# Reading a Minibinder Interface, Side Chain by Side Chain

A phenylalanine stands on a loop of our target, beside a stretch of β-strands that mixes hydrophobic side chains with charged and polar ones. The target is a sensory transduction regulator from Alphaproteobacteria, and facing it is a helical minibinder of 68 residues.

Here is the target: MSFADHHCIRPSPSLTGMNALRGNPISVFERLSIAEGYDLERISENEIEISISGLWRDHMISLIWNASSEKIQCFLMFDSKTPGGRTDDICRLMSLINENLDAGHFDYSSQFKTLIYRNSLSLRGGAKLKTEQAMDLIASALDAAERGYPACQYVVWAGKSPEDALSSALMDLAGFP

And here is our starting binder: SPEKQRMLREVDATYAKIQRRLYIQYVKLSENGDTGDPEVRAAKAQILREFEEATAERDRLRAAILAM

The two are predicted to dock like this:
């Protein structure tokens, strides 16, 4: 008789349920958000929104688990009130910003008329999301937004060239007493 | 006025939430590439119509607030 056949050890149904939940990385983001004190909204089993204060505004970060592709997707949208005729400058600005990002990138969506930061992380191969990886996804989105938001405002509302807008935004971010 | 600025922020915050939710729904419909499925294409078109309606409503509300 093998060890597995007739031992009296039986897993409880609640332990089995907890094991199923451990495969869902959105719970990691939820626990992290609670621990860090971020405002959050759990939209579904596979989706959470997190609000994080930046220098100029609060940023909303959307984190989505795609179980079929085994990917976490991270989105951050600017509230775009883009006047007509500035799309070419916005696209050039995004190219300049993206060149210096080490994670993720900005896209302009003509369908939704806004700038979107996008990043993703694959968990294929049996990978589990570590808290540090979750922190890095959030931190990278915040870093990108803090660079991109004021530069976008300088292009849209101050009429600066993309190069001047980025330069001004980076000076503001560095602080100057 | 402080009341106008509060009302504008509330309108803009509501719009931003609608925009995020519609964008995510749109992305989810696209996550396996262009399937050519007419039902998927119709659902995407409906999302974009809802976004246009939300944008028009945001603009109408902002104009009304600014005219107060």

Every structure and outcome we discuss comes from a computational prediction, and none has been checked by experiment.

At the outset, the binder's first helix lies against the strands. Its Tyr23 touches the target's Phe75, Met77, Ile116 and that loop phenylalanine, Phe112, which the second helix also reaches. Each variant is built on the best design so far, which we call the incumbent, and is compared with it. Mutations always refer to the binder.

## 1. Gln25Arg

If we introduce Gln25Arg, what we see is steady predicted binding. This first-helix position makes no lasting contact with the target as either glutamine or arginine, so the added charge has no evident partner. We keep the starting design.

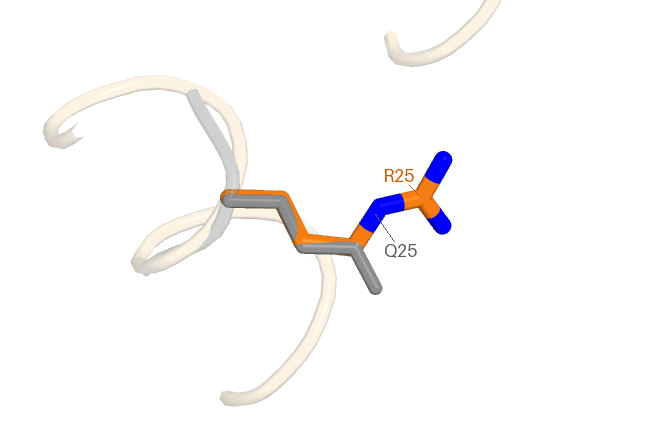
Gln25Arg is shown with the old side chain in gray and the new in orange, and no target residue, blue in these close-ups, lies near enough to be drawn. Dashes in these pictures mark polar contacts in a single prediction; a bond that most other predictions lack is treated as absent in the text.

## 2. Ala16Leu

What Ala16Leu does to predicted binding is leave it about as it is. Alanine, on the first helix, has no steady partner, while leucine reaches the target's loop residue Asp79. A hydrocarbon presumably gains little from leaning on a carboxylate, and the mutation is not kept.

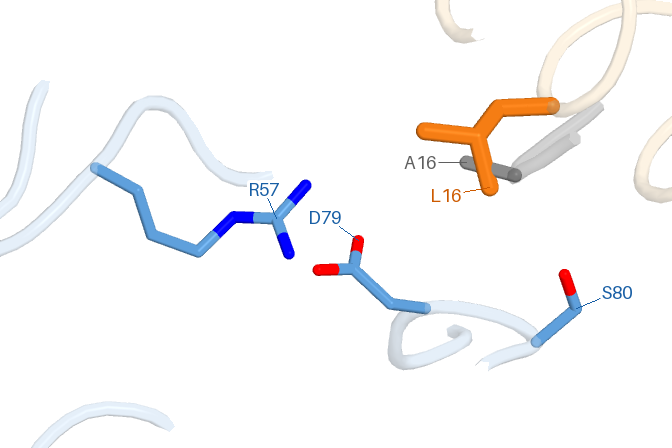
Ala16Leu is shown with the target's Arg57, Asp79 and Ser80.

## 3. Tyr15Leu + Arg20Lys

In terms of predicted binding, Tyr15Leu + Arg20Lys is a step backward from the incumbent. Position 15 has no steady target contact before or after. At position 20, lysine preserves arginine's salt bridge to the target's Glu49 and its contact with Met77, but trades packing against Met60 for hydrogen bonds to that residue's backbone and to Ser62.

Nearby, the binder's Gln19 lets go of Met77 and Phe112, although new hydrogen bonds appear elsewhere. We cannot assign the loss to either mutation, and we drop both.

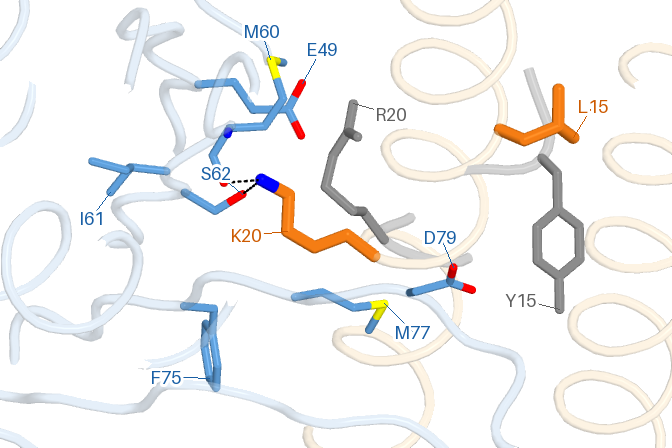
Tyr15Leu + Arg20Lys is shown with target residues including Glu49, Met60, Ser62, Met77 and Asp79.

## 4. Gln19Trp

Per the model, Gln19Trp probably impairs recognition of the target. Glutamine rests against the target's Met77 and hydrogen-bonds to the backbone of Phe112. Tryptophan loses that bond and spreads across Met77 through Lys81, along with Phe112 and Thr114.

So a wider footprint need not help. The indole may be too bulky here, or may cover polar groups that prefer water. The incumbent stays.

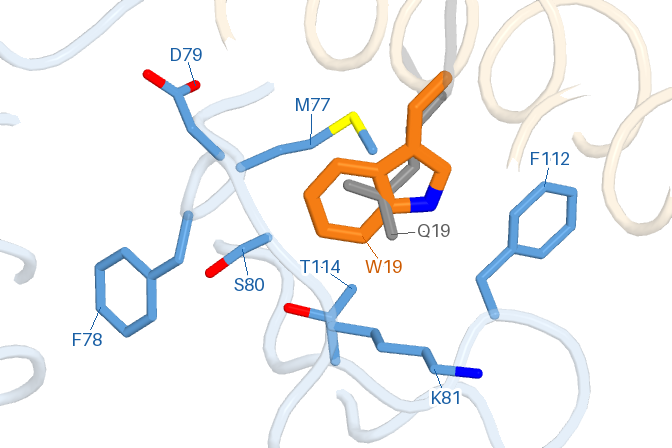
Gln19Trp is shown with the target's Met77 through Lys81, Phe112 and Thr114.

## 5. Lys17Phe

With Lys17Phe, we see predicted binding hold about level. The lysine's salt bridge to the target's Glu41 disappears, and phenylalanine only grazes Ile43 and Glu49. Elsewhere, the binder's Tyr26 and Glu31 gain hydrogen bonds while its Gln19 loses contacts. The bridge seems dispensable, but the ring brings no advantage and is not adopted.

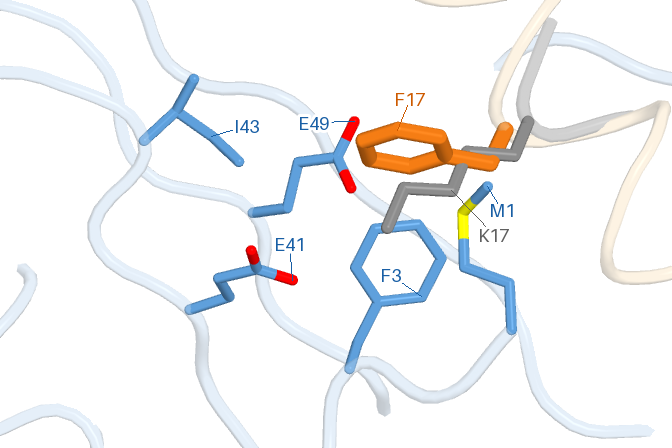
Lys17Phe is shown with target residues including Glu41, Ile43 and Glu49.

## 6. Tyr15His + Gly33Met

What Tyr15His + Gly33Met does in the prediction is leave binding essentially unchanged. Position 15 is on the first helix and position 33 is in a binder loop, and neither engages the target steadily with its old or new residue. We carry neither forward.

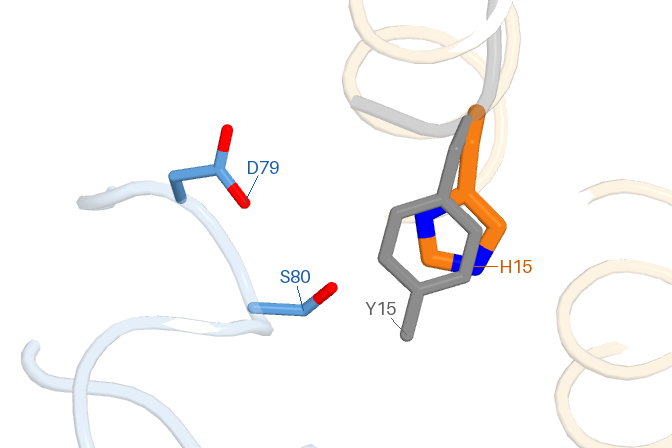
Tyr15His is shown with the target's Asp79 and Ser80.

## 7. Arg20Ala + Leu22Tyr

For predicted binding, Arg20Ala + Leu22Tyr is neither a gain nor a loss. Alanine gives up the salt bridge to the target's Glu49 and merely brushes Met60, Ser62 and Met77. Tyrosine at 22 lies against Phe112, as leucine does.

Notice that the binder also shifts on the target, and its Arg21 picks up a salt bridge to Glu41. Either Arg20 contributes less than its contacts suggest, or the other changes compensate. The starting design remains the incumbent.

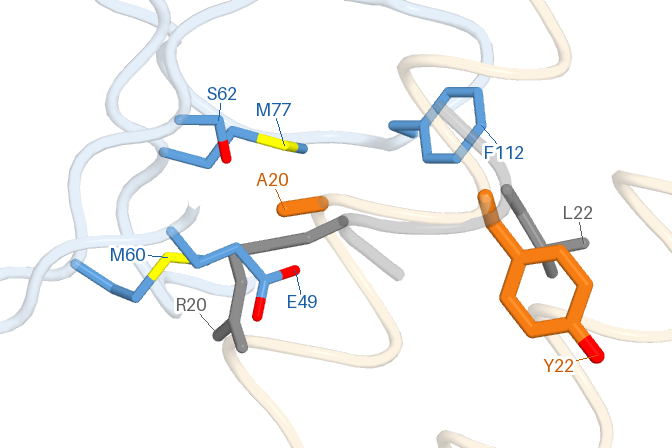
Arg20Ala + Leu22Tyr is shown with the target's Glu49, Met60, Ser62, Met77 and Phe112.

## 8. Lys17Arg + Gln19Ser

According to the model, Lys17Arg + Gln19Ser probably enhances recognition of the target. Yet both positions lose contacts. Arginine has no steady partner in place of the bridge to the target's Glu41, and serine drops the backbone hydrogen bond to Phe112, keeping only a light touch there and on Met77.

The gains lie farther along the helix, where the binder's Ile24 exchanges the target's Glu47 for Phe75, and its Lys28 meets Ile64. Perhaps a smaller residue at 19 lets the helix settle onto the hydrophobic strands, which would fit the tryptophan result, but neither mutation is tested alone. This pair gives us a new incumbent.

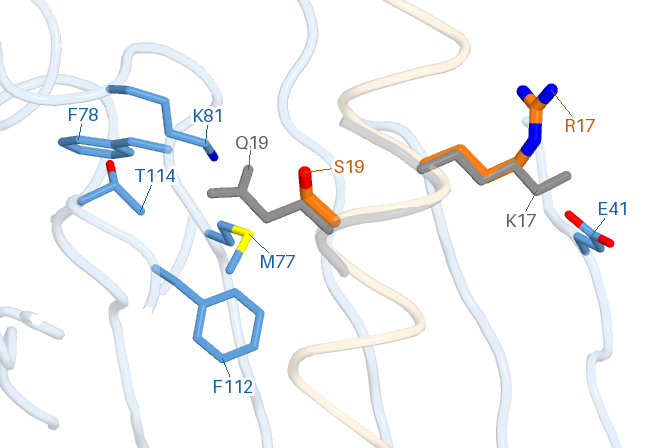
Lys17Arg + Gln19Ser is shown with target residues including Glu41, Met77 and Phe112.

## 9. Ala16Val

If we introduce Ala16Val, the model shows us much looser binding. In this incumbent, alanine just skims the target's Asp79, and valine presses against it. Leucine makes that contact without penalty in the starting design, so the contact alone does not explain the drop. Valine's β-branch may sit poorly in the helix, or the new background may leave less room. Alanine stays.

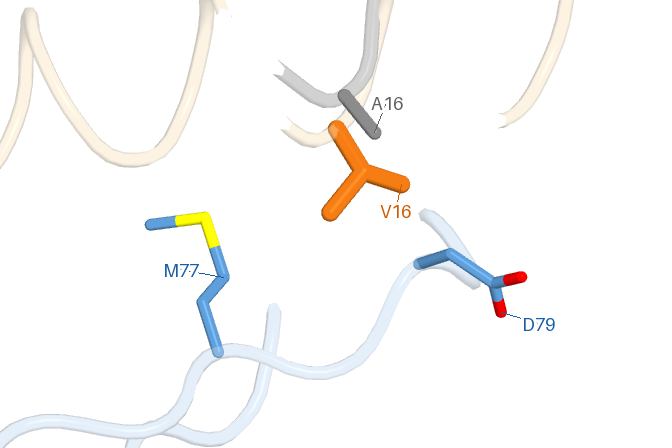
Ala16Val is shown with the target's Met77 and Asp79.

## 10. Lys28Ser

What Lys28Ser does to computed binding is weaken it greatly. Lysine does double duty on the strands, forming a salt bridge with the target's Glu47 while lying against Ile64. Serine is short and uncharged, and holds neither. We can infer that reach, charge or both matter at this end of the first helix, and we keep the lysine.

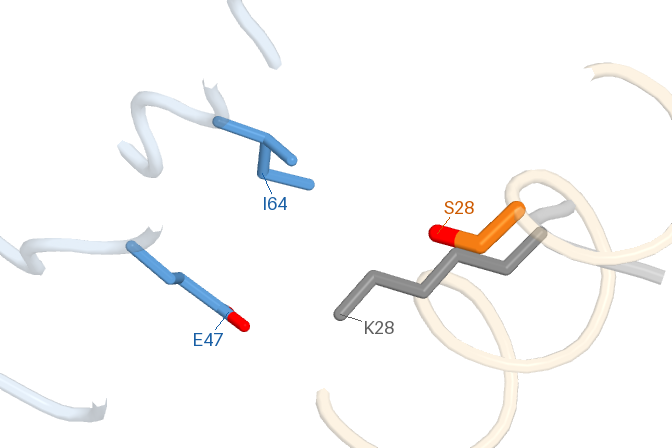
Lys28Ser is shown with the target's Glu47 and Ile64.

## 11. Leu48Trp

In terms of predicted binding, Leu48Trp is a long step backward. We are now on the second helix, where leucine nestles against the target's Gln111 and Phe112. Tryptophan retains only Gln111. The large, rigid ring may not fit beside this loop, and the incumbent stands.

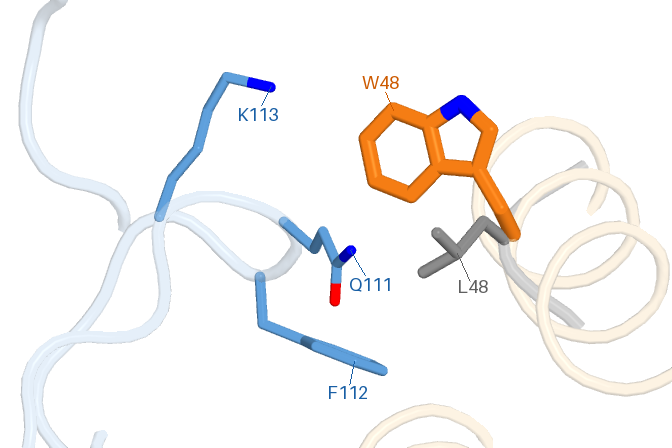
Leu48Trp is shown with the target's Gln111, Phe112 and Lys113.

## 12. Glu31Asp + Leu48Lys

Per the model, Glu31Asp + Leu48Lys probably impairs recognition severely. In the incumbent, Glu31 hydrogen-bonds to the target's Asn66 and Gln73, and the shorter aspartate holds only Gln73. Lysine at 48 loses Phe112 and scarcely reaches Gln111.

The binder's Tyr23 and Tyr26 gain contacts, evidently without compensating. The shortened acid or a charge beside the aromatic loop residue could be responsible, and both mutations are set aside.

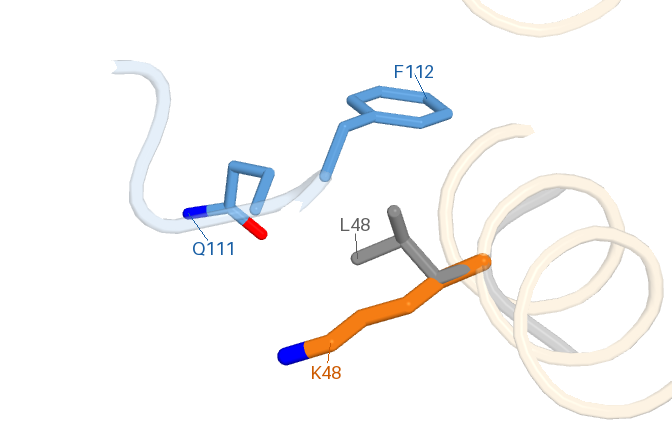
Leu48Lys is shown with the target's Gln111 and Phe112.

## 13. Val27Phe

When we introduce Val27Phe, predicted binding stays about the same. Valine on the first helix already touches the target's Phe75, and phenylalanine keeps that contact while extending to Gln73. There appears to be room for a ring but little reward for it, so valine remains.

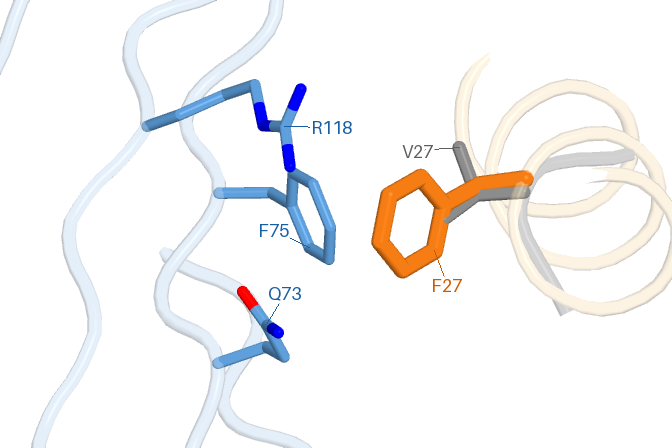
Val27Phe is shown with the target's Gln73, Phe75 and Arg118.

## 14. Leu48Ala

What Leu48Ala does to modelled binding is leave it roughly as it is. Alanine loses the target's Phe112 and makes only glancing contact with Gln111.

This sharpens our reading of position 48. Tryptophan, lysine and alanine all lose Phe112, so that loss alone cannot explain the earlier drops. More likely, the position tolerates a gap but resists bulk, and possibly charge. We stay with leucine.

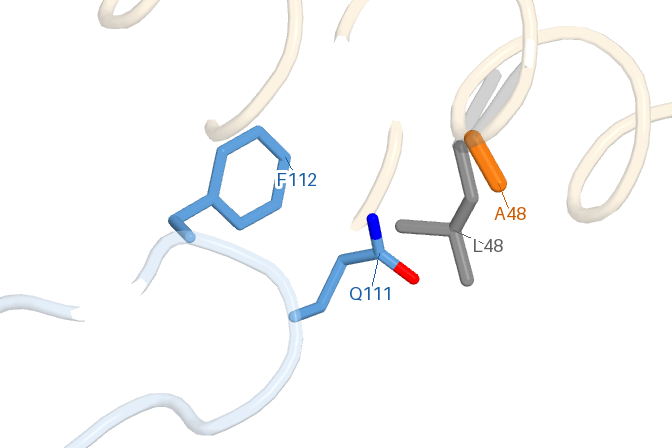
Leu48Ala is shown with the target's Gln111 and Phe112.

## 15. Arg20Lys + Glu31Tyr

As far as predicted binding goes, Arg20Lys + Glu31Tyr falls far behind the incumbent. Lysine keeps the bridge to the target's Glu49 and hydrogen-bonds to Ser62, but gives up packing against Met60 and Met77. Tyrosine replaces glutamate's hydrogen bonds to Asn66 and Gln73 with packing against Gln73 and a bond to Arg118.

Among other changes, the binder's Arg21 loses its bridge to Glu49 and its Ile24 leaves Phe75. Lysine at 20 again appears in a losing pair, as does a replacement for Glu31, but neither is isolated. We keep neither.

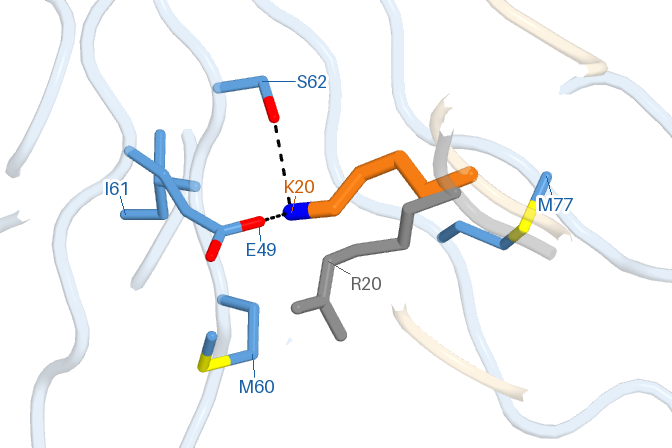
Arg20Lys is shown with the target's Glu49, Met60, Ile61, Ser62 and Met77.

## 16. Arg20Gln

By the model's account, Arg20Gln probably improves recognition of the target. Glutamine gives up the salt bridge to the target's Glu49, stays against Met60 and Met77, and adds Leu76. It also hydrogen-bonds to Ser62 and to the backbone of Met60, Phe75 and Met77.

An amide can both donate and accept hydrogen bonds, and it is cheaper to bury than a charge, which plausibly suits it to these strands. Around it, the binder's Tyr15 reaches Asp79, Arg17 meets Met60 and Tyr23 bonds to Arg118, while Val27 loses Phe75. This variant becomes the incumbent.

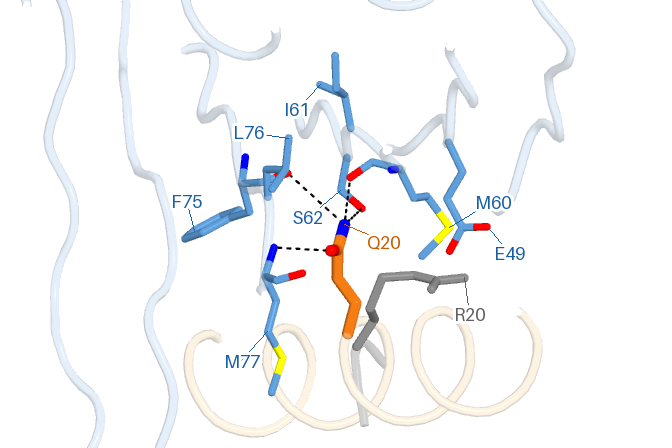
Arg20Gln is shown with target residues including Glu49, Met60, Ser62, Phe75, Leu76 and Met77.

## What this target wants

Our best design carries Lys17Arg + Gln19Ser + Arg20Gln. Its predicted binding is far better than that of the start, and its interface is modelled with confidence.

Here is its sequence: SPEKQRMLREVDATYARISQRLYIQYVKLSENGDTGDPEVRAAKAQILREFEEATAERDRLRAAILAM

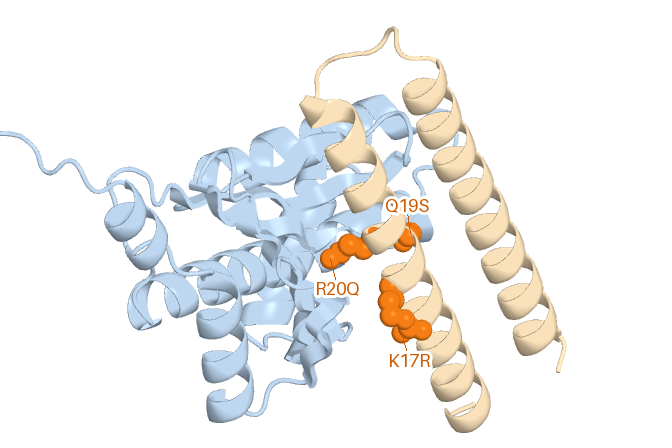
The whole final complex is shown with the target in pale blue, the binder in pale orange and the side chains that differ from the start as orange spheres.

The predictions favor a neutral amide at binder position 20, bonded to the target's strand backbone, and a long, positive side chain at 28, spanning the target's Glu47 and Ile64. More tentatively, they favor a small residue at 19, alanine at 16 and glutamate at 31. Position 48 accepts leucine or alanine.

In the final model, the binder's Tyr23 and Ile24 cover the hydrophobic patch around the target's Phe75, its Tyr26 and Phe51 help enclose Phe112, and its Arg21 pairs with Glu41 and Glu49. No variant changes these residues, so only their contacts argue for keeping them.

The predictions advise against tryptophan at 19 or 48, valine at 16 and serine at 28, and they cast suspicion on lysine at 20 or 48. Throughout, they favor side chains that fit the local shape and chemistry over those that simply touch more of the target.